Swapping side chains on a minibinder for a YraN family protein

A tryptophan sits on a loop near the N-terminus of the target, a YraN family protein from Acidithiobacillales, at the edge of a surface made of helix, strand and loop. The sequence used may be just one domain of the protein. The binder was a 66-residue minibinder with three helices.

Target: MIRLPWPSTQEKGRASEDLALHFLQSRGHHLVARNFRCRRGELDLITLEAATLVFVEVRYRSHAGFGGAALSVDPRKQAKLIQAARYFLHQHPEHQHRDCRFDIIAFDARRQPQWIQHAFEVSDT

Starting binder: MISREERRRIIEELRRRIRSLRDRGKMSDSTAAYLFSLLDRAEELDDESFRRLMRAIYIFLAEAEQ

In silico complex, binder last:
């Protein structure tokens, strides 16, 4: 009972995704899918901005140094995100014709949500 | 089910907390404005969406207090 006011790590992650989705929807995005998982990776949010399919990585600040580390995606993580995105497209022919991009949204109370559009390149753009 | 009166009370409580965090330098003006914009439309949400949004904001504020 006492634990209800103190969110778990999983609840914090879900809350960050909810805030990110609301942020994107206020910017004209429409939700396509969330928490997409496959054997090699997972995608937090998948949205449409007009005709562009956007794969969104959501991060919650957990370090005293705001910004820097939260905005980077190391090459191994990039590869996993790309693999998950390719698998998503294979399973969803209705989206295969779209331009795609990867965005990062990082939450930080001392700054507005940091939204890095086109955070890294995929060779088939 | 959350009554309209309860919704307004929860929203006002969250607005007060956001103002307090901003005034104490624990939240930027930009983040506060964003959260206020969400709260401006929150009363119109269905019950499930309202609960989810309020909980997401509560969690965010709890982290900001630290």
């Amino acid at each position: 009972m006492i634990r209800l006011p103190w969110p778990s790590t999983q609840e914090k992650g879900r809350a960050s995704e909810d805030l990110a989705l609301h942020f994107l929807q206020s910017r004209g995005h429409h939700l396509v899918a969330r928490n997409f998982r496959c054997r090699r990776g997972e995608l937090d949010l998948i949205t449409l901005e007009a005709a562009t399919l956007v794969f969104v990585e959501v991060r919650y600040r957990s370090h005293a140094g705001f910004g820097g580390a939260a905005l980077s995606v190391d090459p191994r993580k990039q590869a996993k995100l790309i693999q998950a995105a390719r698998y998503f497209l294979h399973q969803h022919p209705e989206h295969q014709h779209r331009d795609c991009r990867f965005d990062i949204i990082a939450f930080d109370a001392r700054r507005q949500p940091q939204w890095i559009q086109h955070a890294f390149e995929v060779s088939d753009t | 089910m959350i009554s309209r009166e309860e919704r307004r009370r929860i929203i006002e409580e969250l607005r007060r907390r956001i103002r307090s965090l901003r005034d104490r330098g624990k939240m930027s003006d930009s983040t506060a404005a964003y959260l206020f914009s969400l709260l401006d439309r929150a009363e119109e949400l269905d019950d499930e969406s309202f609960r989810r949004l309020m909980r997401a904001i509560y969690i965010f504020l709890a982290e900001a207090e630290q």

Every structure and outcome here was predicted by computer, and none was tested in the laboratory. Each trial made one or two swaps in the best design so far and was compared with it. At the outset, the binder could not be placed on the target with confidence.

Trial 1 made the swap I59V in the binder's third helix, where the isoleucine had no assignable partners. The design ranked about the same, and the swap was not kept. Removing one methyl group left the placement uncertain.

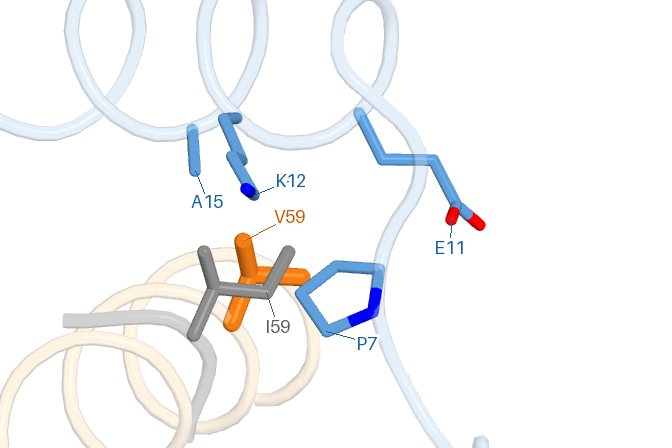
I59V beside target P7, E11, K12 and A15, with the old side chain gray, the new one orange and target residues blue. Each close-up shows one of several predicted models, with close polar atoms joined by dashes; the description keeps to bonds found in a majority of the models.

Trial 2 combined R52K and A56V in the same helix, again with no reliable contacts to start from. The pair ranked lower and was dropped. With the binder still unplaced, there were no contacts to explain the decline or divide it between the swaps.

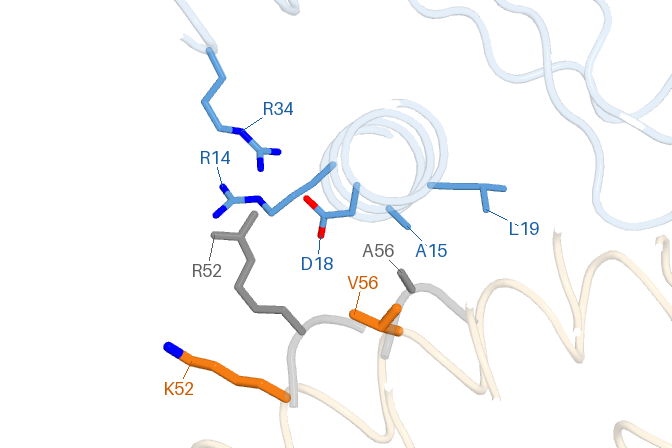
R52K and A56V with target R14, A15, D18, L19 and R34.

Trial 3 tried T31M in the second helix, where the threonine's partners were likewise unknown. The modelled interaction got stronger, and this became the best design so far. The binder now took up a definite position, with M31 against target F107, A109 and P113. Methionine is longer and less polar than threonine, and it probably reached a hydrophobic patch that could anchor the helix.

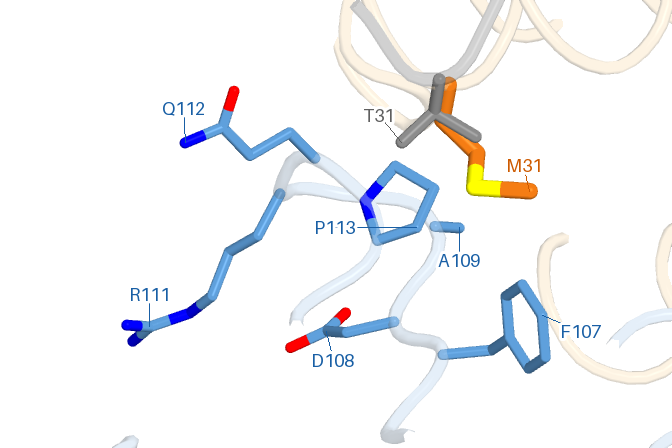
T31M among target F107, A109, Q112 and P113.

Trial 4 introduced F60L in the third helix. The binder's phenylalanine had rested against target L19, Y60 and A109. This design ranked far lower and was discarded. It no longer docked convincingly, which suggested that a smaller aliphatic side chain could not replace a broad ring bridging three separate stretches of the target.

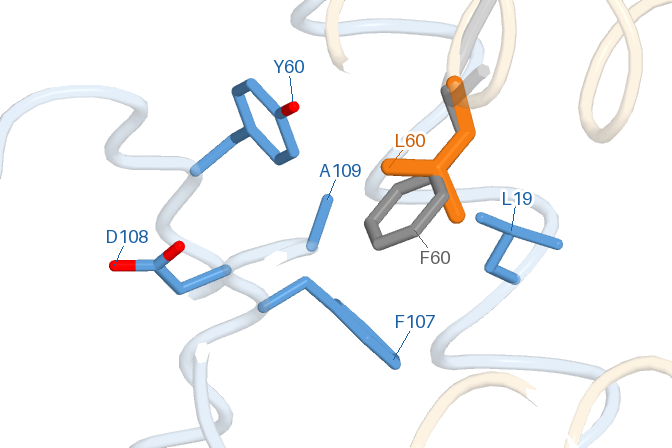
F60L with target L19, Y60, F107 and A109.

In trial 5 the swap was R7K, at a first-helix position with no lasting contact with the target. The ranking was essentially unchanged, so arginine stayed. Lysine found no partner either, and exchanging one positive residue for another away from the interface apparently mattered little.

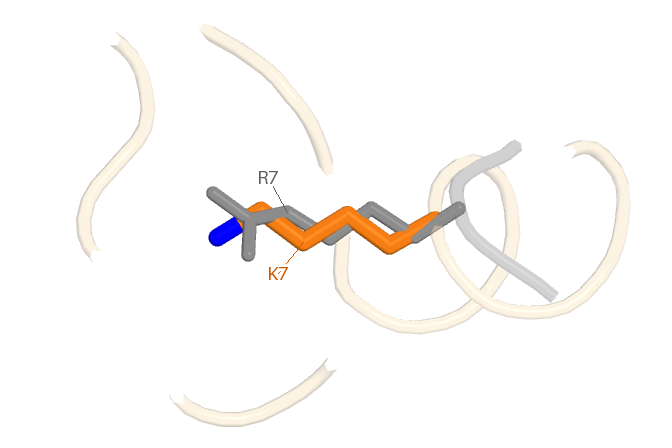
R7K, with no target residue near enough to draw.

Trial 6 paired S28A, in the loop before the second helix, with R55P in the third. Binder S28 had made a backbone-to-backbone hydrogen bond with target A109, lain against R110 and R111, and hydrogen-bonded to the R111 backbone. Binder R55 had formed a salt bridge with target E11. Together the swaps were predicted to diminish binding sharply, and both were rejected. No trustworthy placement remained. Alanine lacks serine's hydroxyl, while proline removes the charge and tends to break a helix, so either could have been responsible.

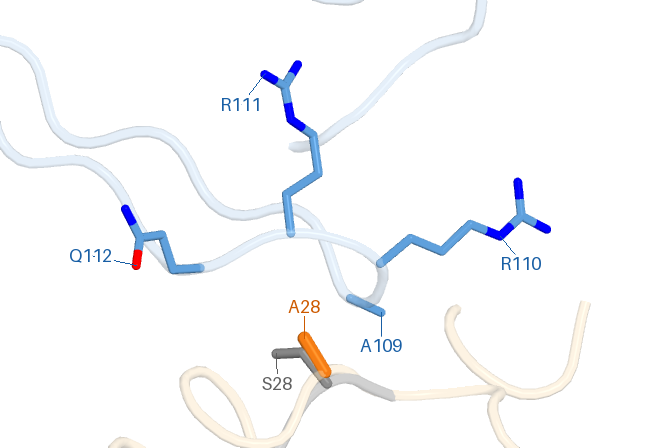
S28A beside target A109, R110, R111 and Q112.

Trial 7 brought F60M together with A62G. Binder F60 had its contacts with target L19, Y60 and A109, while A62 only grazed target W6. The modelled interaction got weaker, and the pair was set aside. The binder's position again became uncertain. Loss of the ring was a plausible cause, though glycine could also have loosened the end of the helix.

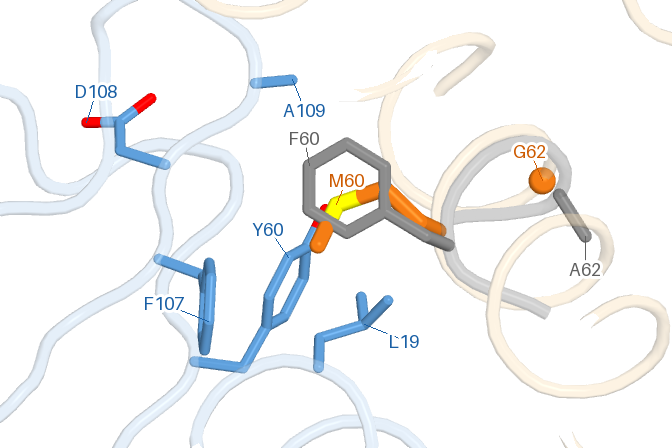
F60M and A62G, shown with target L19, Y60, F107 and A109.

Trial 8 tested F60I alone, at the same meeting point of target L19, Y60 and A109. The design ranked much lower, and phenylalanine was retained. As with leucine and methionine, no dependable binding arrangement emerged. Hydrophobic character alone seemed insufficient here; the size and flat shape of the ring probably counted too.

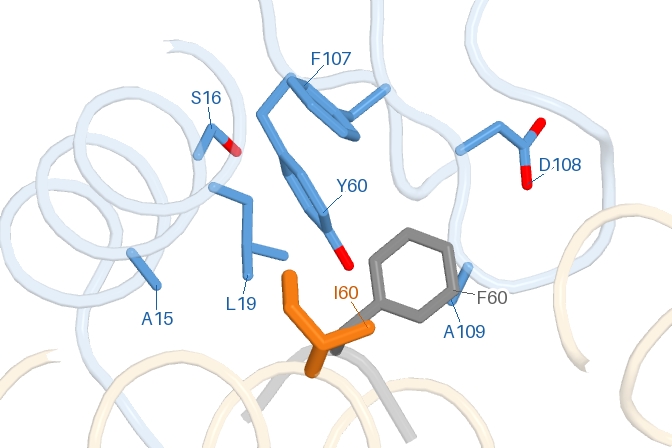
F60I with target A15, L19, Y60, F107 and A109.

Trial 9 joined Y34I in the second helix with E63D in the third. Binder Y34 had touched target F23, F107 and P113 and hydrogen-bonded to the backbone of L19 and F23. Binder E63 had lain against target K12 and Y60, forming a salt bridge with the lysine. The pair was predicted to boost binding, and both swaps were carried forward.

I34 kept only F23 and P113, while D63 preserved the glutamate's contacts and added a hydrogen bond to target Y60. Elsewhere, binder R41 met target S26, binder K26 came near the similarly charged target R110, and binder M31 lost A109. The shorter acid may have been better placed, or the smaller residue at 34 may have let the helix settle, but the trial could not separate these effects.

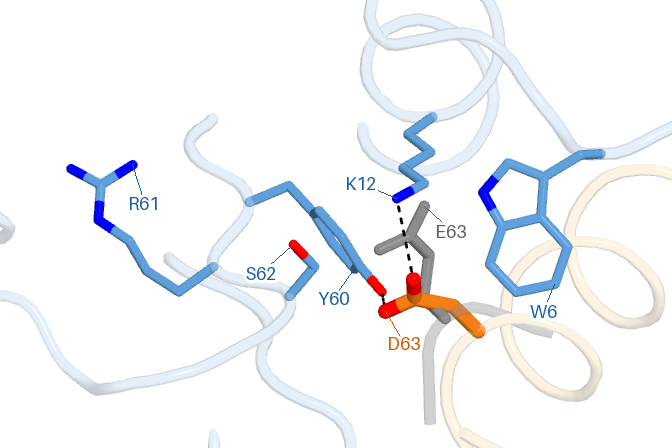
E63D with target W6, K12, Y60, R61 and S62.

Trial 10 changed the binder's C-terminal residue with Q66H. The glutamine had touched target W6 and H63. The variant ranked lower and went no further. Histidine held on to W6 but not H63, perhaps because its rigid ring could not adapt to both neighbours as the flexible amide had.

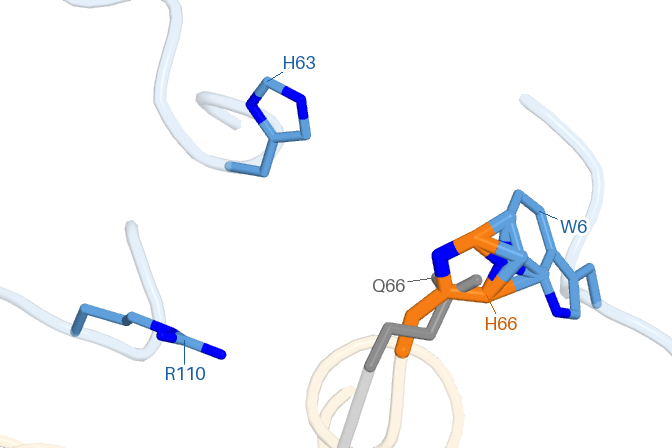
Q66H near target W6, H63 and R110.

Trial 11 combined E13L in the first helix with I59G in the third. Binder E13 had no regular partner on the target, whereas I59 sat against target P7, K12 and A15. The modelled interaction weakened, and neither swap was adopted. Neither new residue made a persistent contact, although binder I10 picked up one with target I2. The likelier cause was glycine, which removed a packed side chain and favors helices poorly, but it was not tested alone.

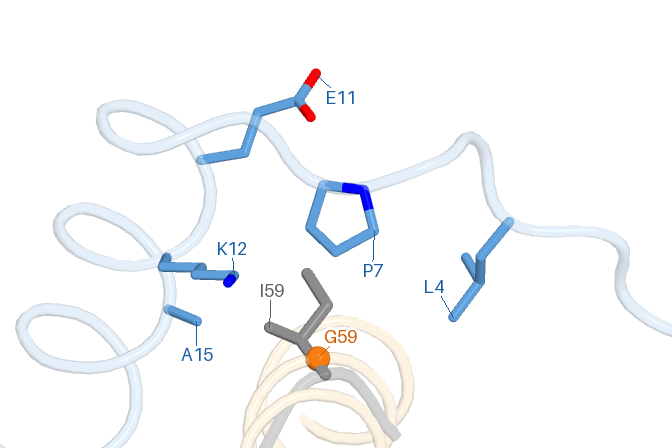
I59G with target L4, P7, E11, K12 and A15.

Trial 12 made the swap M27L in the binder's loop, where methionine only brushed target A109 and R110. The design ranked higher and took over as the best design so far. Leucine packed properly against A109, and binder K26 was no longer close to target R110. A compact, branched side chain may have fitted the small alanine better, with possible help from reduced charge repulsion.

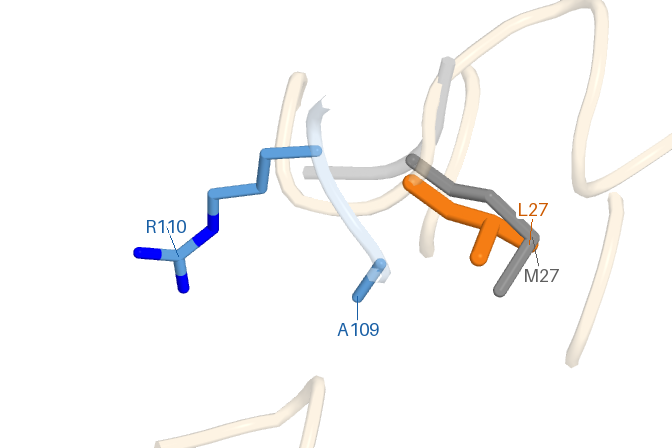
M27L beside target A109 and R110.

Trial 13 returned to I59V, now in a docked binder whose isoleucine touched target P7 and A15. The modelled interaction was about as strong as before, and isoleucine remained. Valine reached both residues and K12 as well, while binder R55 came near the positive target R14. This spot seemed to accept either branched hydrophobic side chain.

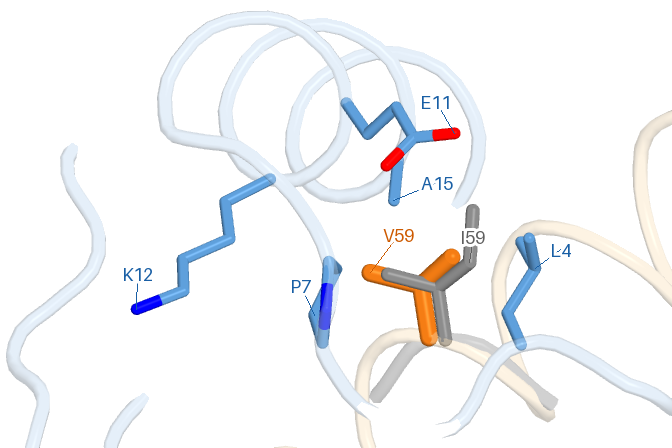
I59V with target L4, P7, E11, K12 and A15.

Trial 14 repeated F60L on the updated binder, where the ring still spanned target L19, Y60 and A109. The swap was predicted to diminish binding and was left out. This time the binder stayed docked. Leucine touched L19 and Y60 but missed A109, and binder A56 lost its contact with target L19. That supported the idea that the ring's reach mattered, while the intervening swaps may have helped hold the complex together.

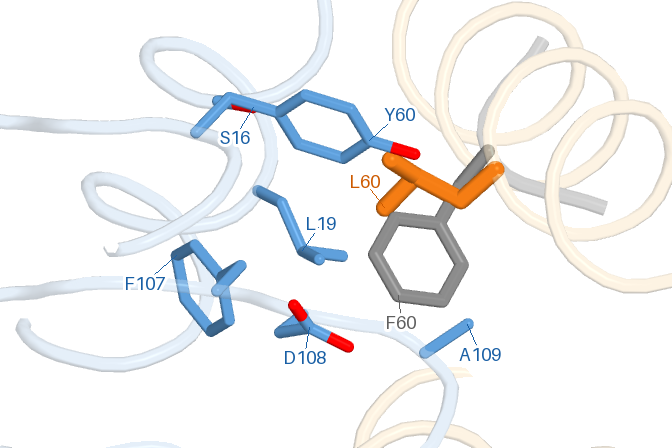
F60L with target S16, L19, Y60, F107 and A109.

Trial 15 coupled L27M in the loop with L38K in the second helix. Binder L27 had packed against target A109, and L38 against target H22. The modelled interaction became far weaker, so both leucines stayed. The variant could not be positioned reliably. Because earlier designs had docked with M27, suspicion fell mainly on the charge that lysine brought to a packing position, though undoing M27L probably contributed.

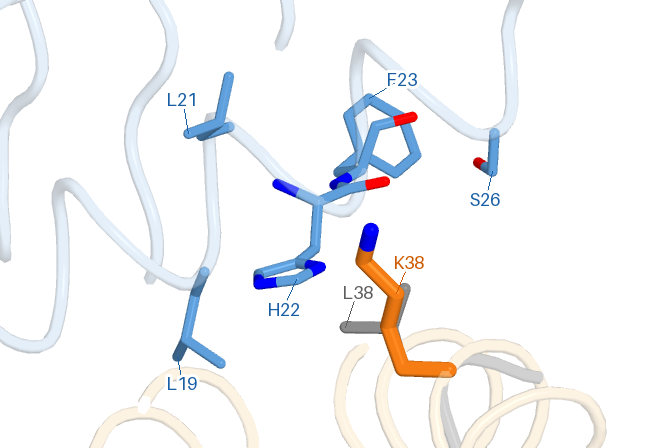
L38K laid onto the earlier design's pose, with target L19, H22, F23 and S26.

Trial 16 tried S30G near the start of the second helix, where serine lay against target Q112. The swap was predicted to boost binding and was kept. The G30 backbone formed a hydrogen bond to Q112, so removing the side chain may have allowed a closer approach. Binder K26 also moved back near target R110, suggesting that this meeting of positive charges was tolerable.

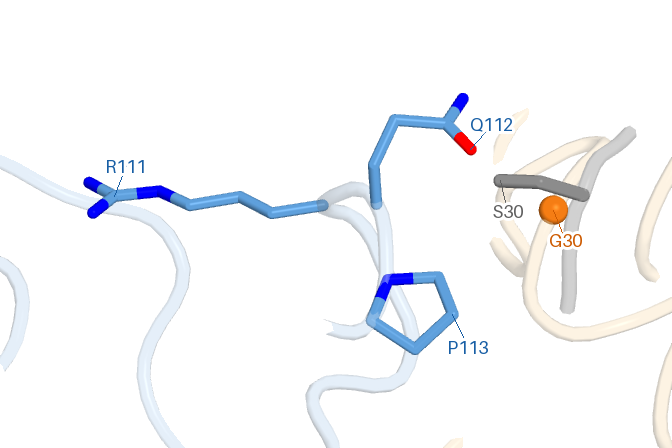
S30G with target R111, Q112 and P113.

Trial 17 placed R52Y in the third helix. The arginine had formed a salt bridge with target D18 while lying near the positive target R34. The design ranked lower, and arginine was kept. Tyrosine made no stable contact, so losing the salt bridge apparently cost more than any relief from repulsion gained.

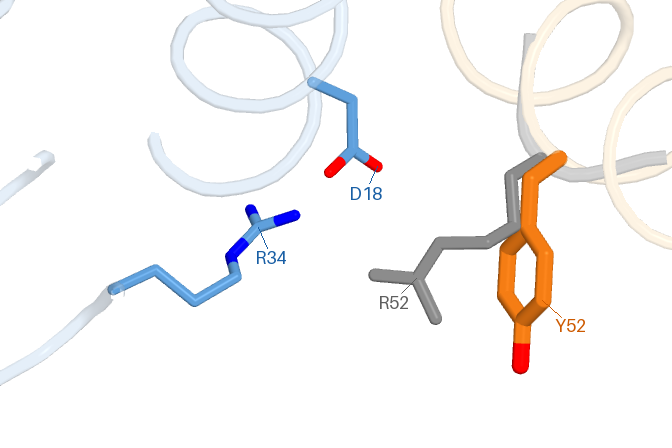
R52Y with target D18 and R34.

Trial 18 made E13A by itself, at a first-helix position that still had no sustained target contact. Predicted binding hardly moved, and the swap was not taken up. Alanine also stayed clear of the target. The glutamate thus looked dispensable, which pointed further toward I59G in trial 11, although leucine need not behave like alanine.

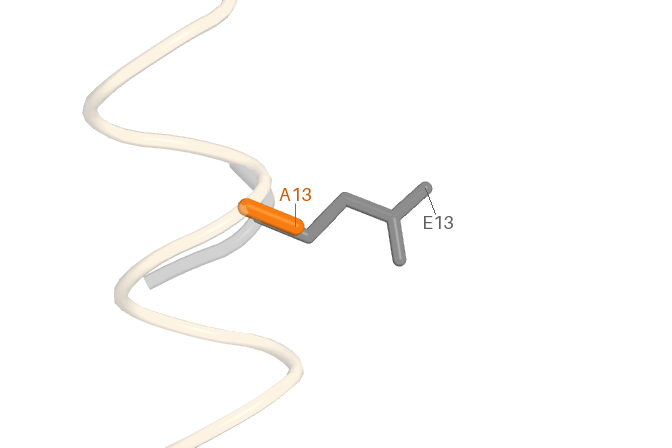
E13A, with no target residue close enough to show.

The best design overall came from trial 16 and carried M27L, S30G, T31M, Y34I and E63D. It ranked far higher than the starting binder, and its interface was predicted with confidence.

Final binder: MISREERRRIIEELRRRIRSLRDRGKLSDGMAAILFSLLDRAEELDDESFRRLMRAIYIFLADAEQ

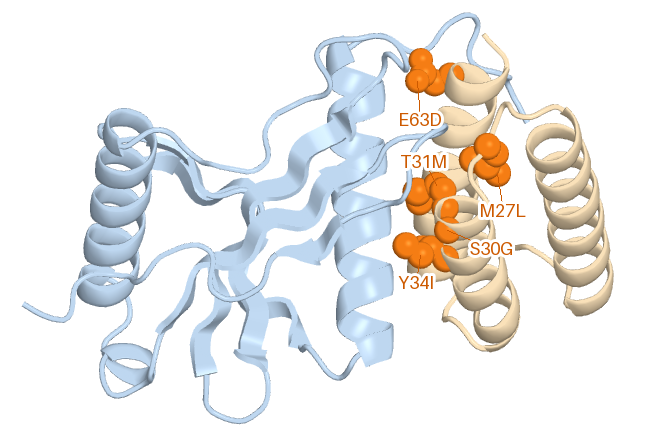
The final complex, with the target pale blue, the binder pale orange and side chains that differ from the start as orange spheres.

For this target, the predictions favored a hydrophobic centre supplied by the binder's second and third helices. Position 60 preferred phenylalanine, spanning target L19, Y60 and A109. Position 31 preferred methionine to threonine against target F107 and P113. Isoleucine or valine served at 59, near target P7 and A15. Binder I34, L35, L38, L53 and A56 completed the packing along target A15, L19, H22 and F23, though none was tested alone.

Along the target's loop from A109 to Q112, the predictions favored a close fit, with leucine at binder position 27, glycine at 30 and the hydrogen bonds of S28. Around the centre, they retained complementary charges: binder R52 with target D18, R55 with target E11, and D63 with target K12. Glutamine was preferred to histidine at 66, beside target W6. Positions 7 and 13 accepted the lysine and alanine tried there without benefit.

The clearest things to avoid were an aliphatic replacement for the ring at 60 and trading the charge at 52 for tyrosine. Proline at 55, glycine at 59, lysine at 38, alanine at 28 and the R52K and A56V pair were also disfavored, but those warnings came only from combined swaps.